Editing a minibinder against an Fe-S cluster protein

The binder covers a largely hydrophobic, helical surface, dotted with acidic side chains, on an Fe-S cluster protein from Candidatus Magasanikbacteria bacterium. All structures and binding outcomes here are computed from a model's rating of the interface, not measured.

Target sequence: MDDILYKEYILELHRNPLHKKVVPNAQMEAKEVNTSCGDEISVQIYSNTQGVIEDIGHQGQGCAISQAAVSLLTDFCLGKSVREVVNITDEEMVTMLGIHISYARKNCALLGLKALQHAITNTTI

Starting binder, 87 residues: SPSDFEQFLELRVFFFLVKKLMKREGRNISKEEMKEFIRENVKDEEERRLFFEAVEFIFKLAGSEEISAEELDKYLNEFLREYFRLQ

In silico complex, binder last:
């Protein structure tokens, strides 16, 4: 598919994000701040006793890249195990956006992933 | 894996394009129209098979020959949950 369409979808996710909400009774949460640009993202997760993510959400503000990335990430993670999603790599997250991400924008793309990983590791280590 | 993330995004982007076209034309879309659109716009064979699976799933849940944009969103979300659940 065309690069222009992927960029249009990123802008759509910024306007109409996925899973941008408070998660009631979340057991796992963390907040991350990108000090270079002031973006901030928190992630909240509610999992069942089998470790399956039954609800997931994010709050915060930032550029189109950071907000679209965390929208896609949380949507992808819903219904998966906490164990699986904690192992998502930085490279996997960047490639999931489907467009070229400049070096300067990588921290924006990864902010939600870091919040998600810290939400899990802060609780389950 | 990167391939699962790529497939997930490609489904989301493809159906975003379908919804844009439906809005521009002010109409619902049929199963056959969607399959023809896949044949014209999706070159990779494995990706094409995945998108055909998504279309079959979506229309099976709709139980009709045509669907609205709202139905497309609803049933696409259900497909994504089921197809990628076992990661």
């Amino acid at each position: 598919m065309d690069d222009i369409l992927y960029k249009e979808y990123i802008l759509e996710l910024h306007r109409n994000p996925l899973h941008k909400k408070v998660v009631p009774n979340a057991q796992m949460e963390a907040k991350e701040v990108n000090t270079s640009c002031g973006d901030e993202i928190s992630v909240q997760i509610y999992s069942n006793t089998q470790g399956v993510i039954e609800d997931i959400g994010h709050q915060g503000q930032g550029c189109a890249i950071s907000q679209a990335a965390v929208s896609l990430l949380t949507d992808f993670c819903l219904g998966k195990s906490v164990r699986e999603v904690v192992n998502i790599t930085d490279e996997e997250m960047v490639t999931m956006l489907g467009i070229h991400i400049s070096y300067a924008r990588k921290n924006c793309a990864l902010l939600g992933l870091k919040a998600l990983q810290h939400a899990i590791t802060n609780t389950t280590i | 894996s990167p391939s699962d993330f790529e497939q997930f995004l490609e489904l989301r982007v493809f159906f975003f394009l379908v919804k844009k076209l439906m809005k521009r034309e002010g109409r619902n879309i049929s199963k056959e129209e969607m399959k023809e659109f896949i044949r014209e716009n999706v070159k990779d064979e494995e990706e094409r098979r995945l998108f055909f699976e998504a279309v079959e799933f979506i229309f099976k849940l709709a139980g009709s020959e045509e669907i609205s944009a709202e139905e497309l969103d609803k049933y696409l979300n259900e497909f994504l949950r089921e197809y990628f659940r076992l990661q």

The binder's first helix lies across target Met1, Leu5, Tyr6 and Tyr9 on one side and Leu72, Asp75, Phe76 and Met96 on the other, while its fourth helix reaches target Leu78 and Lys80. Every edit is to the binder. Each variant is compared with the parent sequence, the best design so far, and its edits carry forward only if it is superior.

1. What does Leu80Met do in the fourth helix? Prediction: The score is essentially unchanged. Leucine only grazes target Asp75 and methionine makes no lasting contact, so little seems to be at stake.

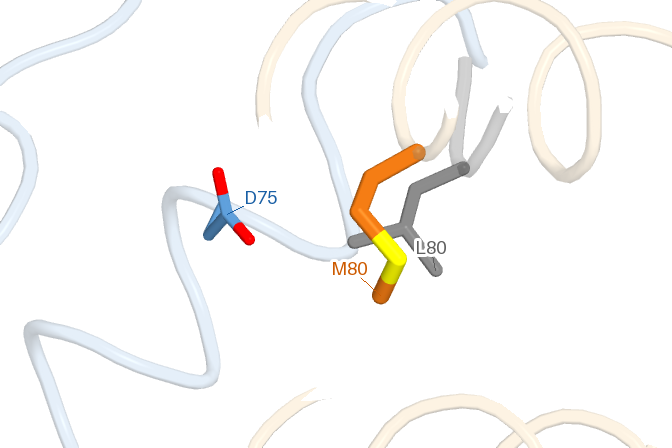
Leu80Met beside target Asp75, with the old side chain gray, the new one orange and target residues blue. In every panel, a dashed line is a polar contact in that particular model; the text follows the consensus of the predictions, so the two can differ.

2. How does Phe8Asn/Val13Tyr fare in the first helix? Prediction: It is far inferior by the score. In the parent, binder Phe8 rests on target Asp75 and Phe76, and binder Val13 nestles among target Met1, Leu5, Tyr6 and Tyr9. The model cannot place the variant reliably. Tyrosine may be too bulky for valine's niche, though the edits are not separated.

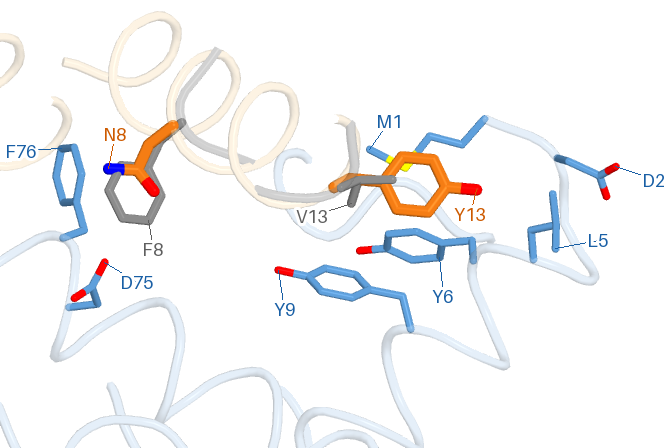
Val13Tyr and Phe8Asn with target Met1, Leu5, Tyr6, Tyr9, Asp75 and Phe76.

3. What follows when Phe5Gln/Phe16Glu makes two aromatic positions polar? Prediction: By the score the variant is far inferior, and its placement is uncertain. Binder Phe5 ordinarily meets target Phe76, Ile88, Glu92 and Met96, while Phe16 covers target Leu5, Glu8, Tyr9 and Glu12. Losing both rings probably sacrifices hydrophobic burial, and the new glutamate would face two acids.

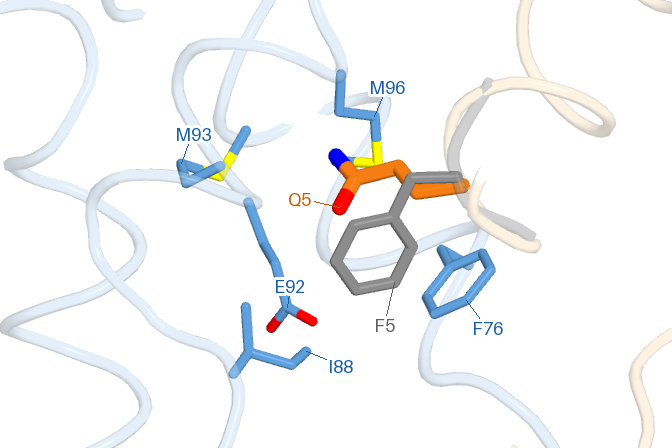
Phe5Gln, overlaid on the parent's pose, with target Phe76, Ile88, Glu92 and Met96.

4. Where does Glu10Asp/Phe14Tyr/Glu47Asp/Arg81Phe leave the design? Prediction: It scores as inferior. Binder Asp10 gains a hydrogen bond to target Tyr6, but positions 10, 14 and 47 all give up contact with target Met1. Binder Phe81 lies against target Leu78 and Gly79 and cannot supply arginine's salt bridge and backbone hydrogen bond to target Asp75. Either loss could contribute.

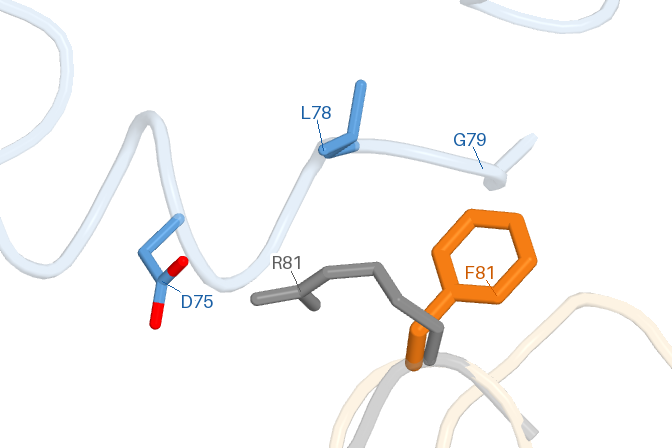
Arg81Phe with target Asp75, Leu78 and Gly79.

5. And Pro2Asp/Phe5Trp/Phe8Tyr/Lys20Glu? Prediction: The score is about level with the parent's. Binder Trp5 keeps phenylalanine's partners, and binder Tyr8 adds target Leu72, Met96 and a hydrogen bond to Asp75. Meanwhile, binder Asp2 and Glu20 replace light contacts with negative charges near target Glu92 and Glu12, respectively. Repulsion may cancel a gain from the rings.

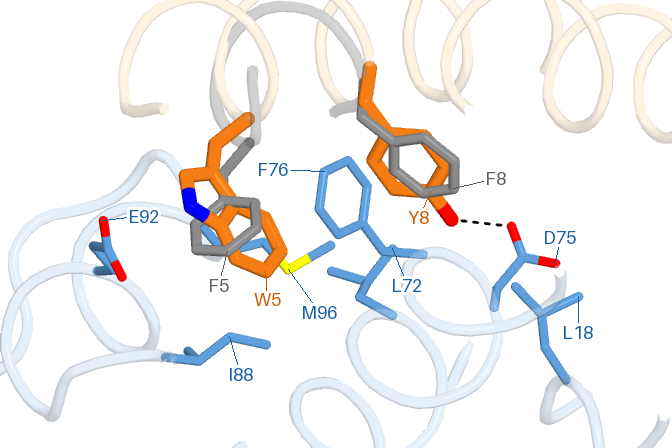
Phe5Trp and Phe8Tyr with target Leu72, Asp75, Phe76, Ile88, Glu92 and Met96.

6. What comes of Phe5Ile/Phe8Tyr/Leu9Trp/Phe84Gln? Prediction: The score marks it inferior. Binder Ile5 loses target Ile88, and binder Gln84 trades a backbone hydrogen bond with target Lys80 for one to the backbone of Phe76. Yet binder Tyr8 hydrogen-bonds to target Asp75, and Trp9 keeps leucine's contacts while bonding to the backbone of target Met96 and Leu97. The contacts give no clear explanation.

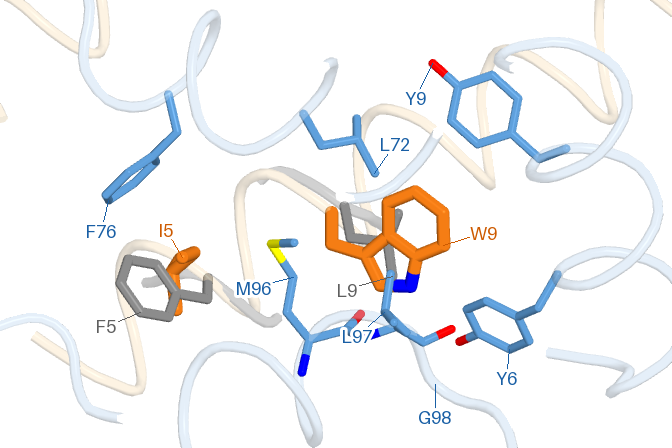
Leu9Trp and Phe5Ile with target Tyr6, Tyr9, Leu72, Phe76, Met96 and Leu97.

7. What happens with Glu10Ala alone? Prediction: It is superior by the score and becomes the parent sequence. Glutamate leans on target Met1, whereas alanine only brushes target Met1 and Tyr6. The gain may come from removing a charge beside hydrophobic side chains, or from alanine's strong tendency to form helices.

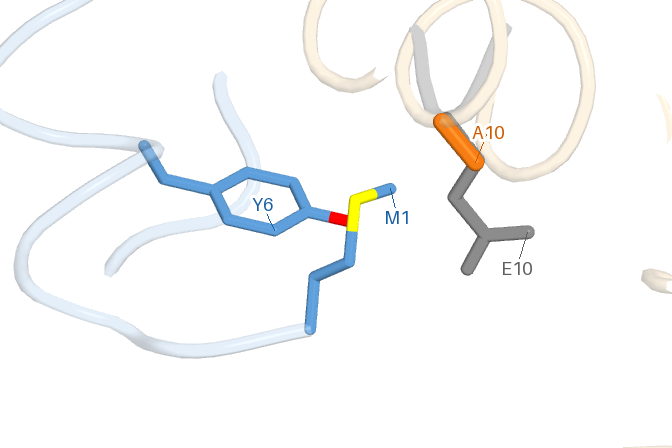
Glu10Ala with target Met1 and Tyr6.

8. How does Leu9Ile/Lys20Arg/Lys60Glu/Leu80Ile compare? Prediction: The score rates it superior, so all four edits carry forward. Binder Ile9 keeps target Tyr6, Tyr9 and Leu72 and exchanges Leu97 for Met96 and Gly98, while binder Phe8 gains target Leu72 and Met96. Binder Arg20 forms a salt bridge with target Glu8, which lysine scarcely reached. Binder Glu60 and Ile80 make no stable contact. Closer packing and charge pairing are both plausible causes.

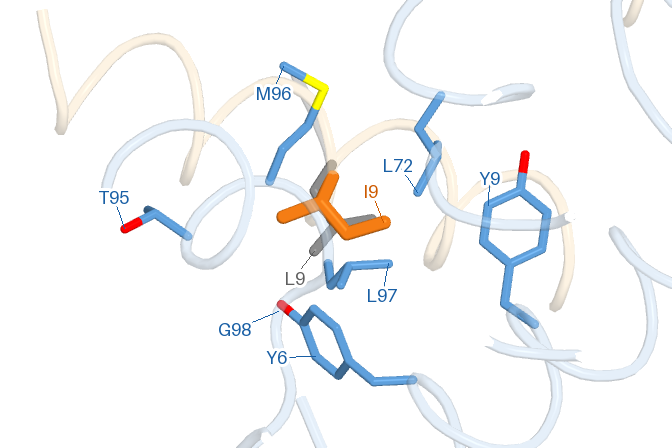
Leu9Ile with target Tyr6, Tyr9, Leu72, Met96, Leu97 and Gly98.

9. What is the effect of Val13Ile/Glu78Lys? Prediction: The variant is far inferior by the score. Binder Ile13 loses valine's contact with target Tyr6, binder Ile9 loses both target tyrosines, and binder Phe8 leaves target Met96. Binder position 78 has no firm contact either way. One extra carbon at position 13 may push the helix out of its seat, although the charge reversal could also matter.

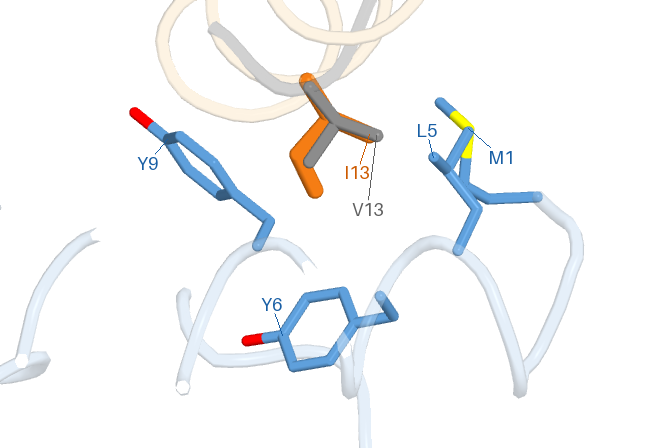
Val13Ile with target Met1, Leu5, Tyr6 and Tyr9.

10. What about Gln7Glu/Ile9Leu/Arg20Lys/Asn77Asp? Prediction: It too scores as far inferior. Binder Leu9 holds target Tyr6 and Leu72 but lets go of Tyr9, Met96 and Gly98, and binder Phe8 also loses target Met96. Binder Lys20 preserves the salt bridge to target Glu8, and binder positions 7 and 77 stay off the interface. Looser packing is a likely contributor, though the added acids may suit this acidic target poorly.

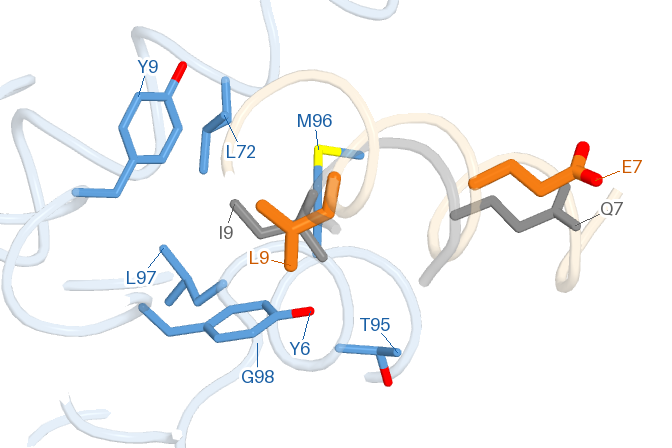
Ile9Leu and Gln7Glu with target Tyr6, Tyr9, Leu72, Met96 and Gly98.

11. How do the conservative edits Glu6Asp/Phe84Tyr turn out? Prediction: The pair is inferior by the score. Binder Asp6 touches target Thr95 just as glutamate does. Binder Tyr84 settles against target Phe76, but the backbone hydrogen bond to target Lys80 disappears. That loss, or aspartate's weaker liking for helices, could be responsible.

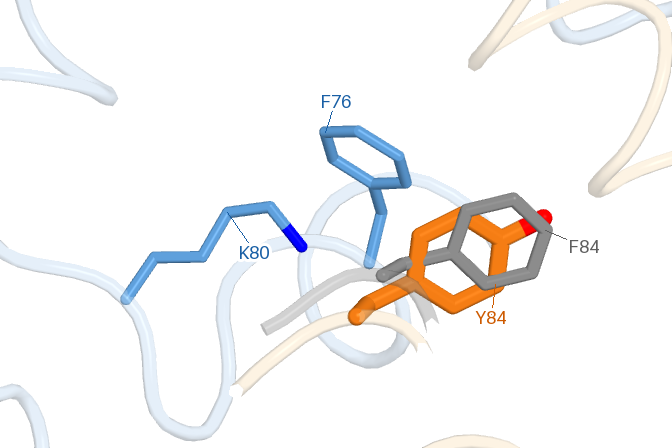
Phe84Tyr with target Phe76 and Lys80.

12. What does Pro2Thr/Phe8Asn/Phe16Trp/Gln87Leu bring? Prediction: The score barely moves. Binder Trp16 covers target Glu8, Tyr9 and Glu12 as phenylalanine does, while Thr2 and Leu87 contribute little contact. Binder Asn8 surrenders nearly all its ring's packing, but binder Arg12 now lies against target Leu72 and Asp75, perhaps compensating. Since asparagine is tolerated here, Val13Tyr becomes the likelier problem in variant 2.

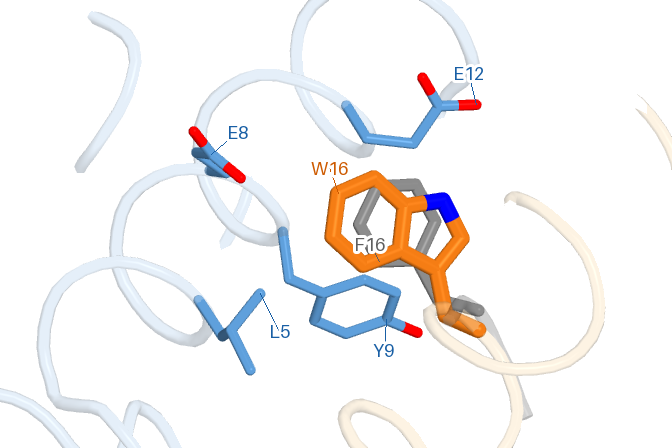
Phe16Trp with target Leu5, Glu8, Tyr9 and Glu12.

13. Where does Ala10Asn/Val13Asn/Phe51Met/Arg81Gln stand? Prediction: It is far inferior by the score, with no dependable binding arrangement. In the parent, binder Ala10, Val13 and Phe51 gather around target Met1, and Arg81 rests on target Leu78. Two asparagines would put polar groups against the hydrophobic patch around target Met1 and Tyr6, and might also weaken the binder's helix.

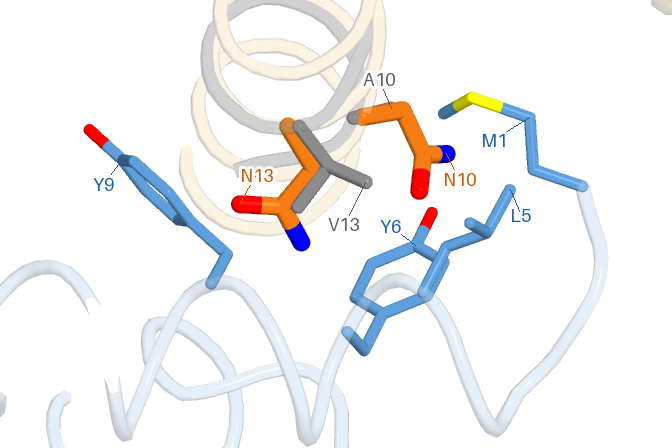
Val13Asn and Ala10Asn, overlaid on the parent's pose, with target Met1, Leu5, Tyr6 and Tyr9.

14. What results from Phe5Met/Ile9Leu/Ala10Glu/Val13Pro, all in the first helix? Prediction: The score ranks it far inferior, and the model finds no convincing placement. The parent's residues here span the site from target Met1 and Tyr6 to Phe76 and Met96. Proline lacks the backbone hydrogen that a helix needs and may kink this one, while the glutamate undoes the edit of variant 7.

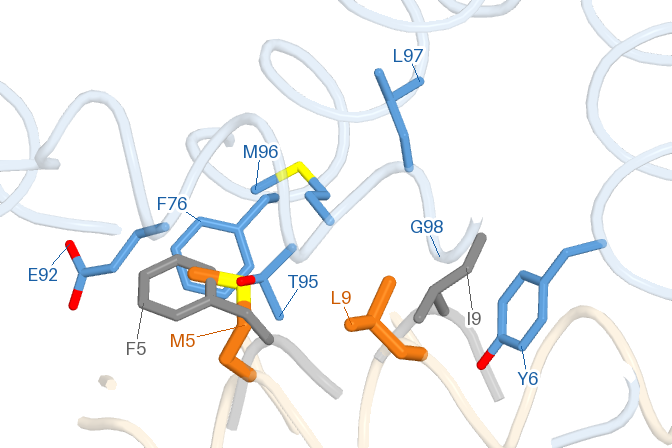
Ile9Leu and Phe5Met with target Tyr6, Phe76, Glu92, Met96 and Gly98.

15. How does Phe5Met/Ile9Leu/Arg20Lys/Leu86Ile perform? Prediction: It comes out inferior by the score. Binder Met5 keeps most of phenylalanine's partners, Lys20 retains the salt bridge, and Ile86 newly reaches target Lys80 and Glu84. Binder Leu9 again loses target Tyr9, Met96 and Gly98. The repeat of variant 10's pattern suggests that isoleucine fits better, though neither variant isolates it.

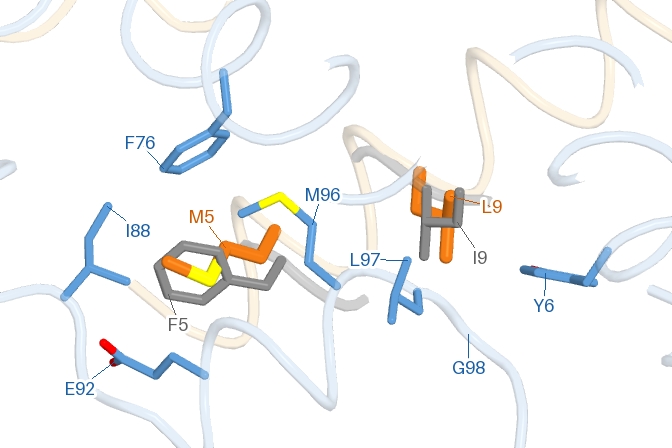
Ile9Leu and Phe5Met with target Tyr6, Phe76, Ile88, Met96 and Gly98.

16. What is the outcome of Arg12Lys/Phe16Met/Arg20His/Phe51Val? Prediction: By the score it is far inferior, and no trustworthy complex emerges. The edits replace both binder arginines that pair with target Asp75 and Glu8, along with the rings over target Tyr9 and Met1. Histidine is mostly uncharged and valine has little reach, so several supports may weaken together.

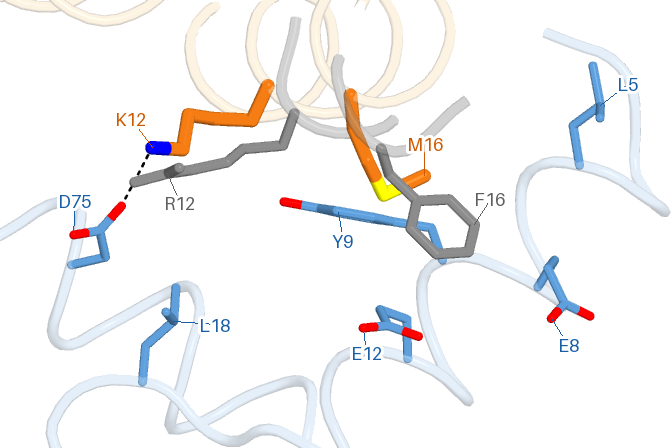
Phe16Met and Arg12Lys with target Leu5, Glu8, Tyr9, Glu12 and Asp75.

17. What does Phe8Tyr/Ser30Thr do? Prediction: It is superior by the score and takes over as the parent sequence. Binder Tyr8 keeps the ring's packing on target Leu72, Asp75, Phe76 and Met96 and adds a hydrogen bond to Asp75. Binder position 30 sits in a loop off the interface, so the hydroxyl on the ring is the likelier cause. In variants 5 and 6, other edits may have masked its benefit.

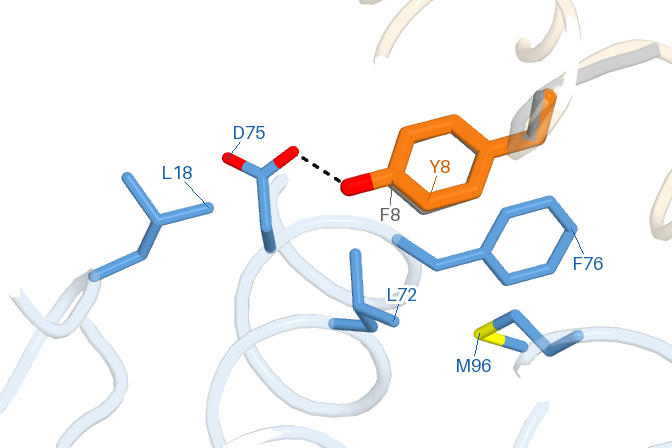
Phe8Tyr with target Leu72, Asp75, Phe76 and Met96.

18. How does Asp4Lys/Ile29Phe/Asn41Lys/Asp73Glu fare? Prediction: The score finds it superior, and the edits are kept. Binder Lys4 lays its long side chain on target Phe76, which aspartate hardly touches. The other three positions make no lasting target contact. Binder Phe84 regains its backbone hydrogen bond to target Lys80, while binder Phe5 loses target Ile88. Packing, a more positive charge or a steadier fold could each help.

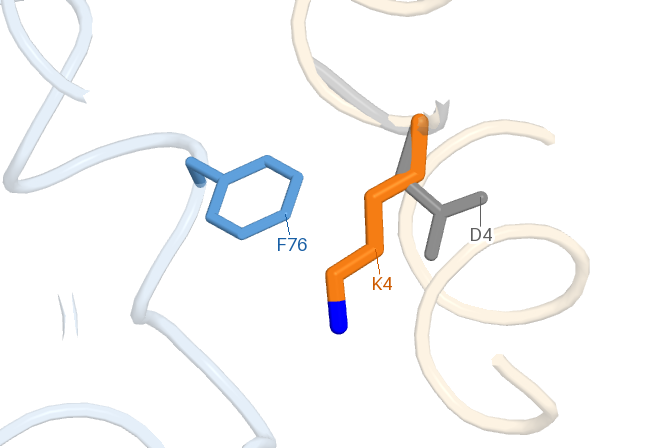
Asp4Lys with target Phe76.

The best design overall is variant 18, which accumulates the edits of variants 7, 8 and 17 as well. It is far superior to the start by the score, and its interface is predicted with confidence.

Final binder: SPSKFEQYIALRVFFFLVKRLMKREGRNFTKEEMKEFIREKVKDEEERRLFFEAVEFIFELAGSEEISAEELEKYLNEFIREYFRLQ

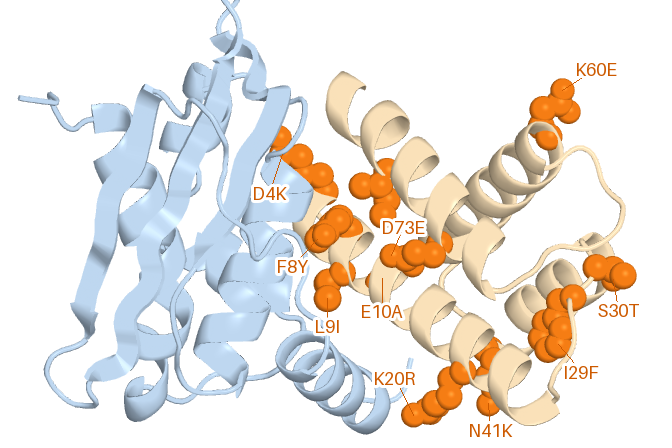
The whole final complex, with the target pale blue, the binder pale orange and side chains that differ from the start as orange spheres.

For this target, the predictions favor one helix that presents well-fitted hydrophobic side chains flanked by positive charges. Binder Val13 and Ile9 sit at its center, against target Tyr6 and Tyr9, and both appear to need compact, branched side chains. Aromatics suit binder position 5, over target Phe76 and Met96, and position 16, over target Tyr9. Tyrosine at binder position 8 combines packing with a hydrogen bond to target Asp75, though the ring is not indispensable. Small, uncharged alanine at binder position 10 is the only gain traced to a single edit.

Around this core, the favored design pairs binder Arg12 and Arg81 with target Asp75 and binder Arg20 with target Glu8. It also keeps binder Phe14 and Phe51 on target Met1, and binder Lys4 and Phe84 on target Phe76. The predictions argue against larger, polar or helix-breaking residues at binder position 13, polar replacements for the rings at 5 and 16, and probably acids facing the target's glutamates. These cautions rest on variants with several edits, so each remains an inference.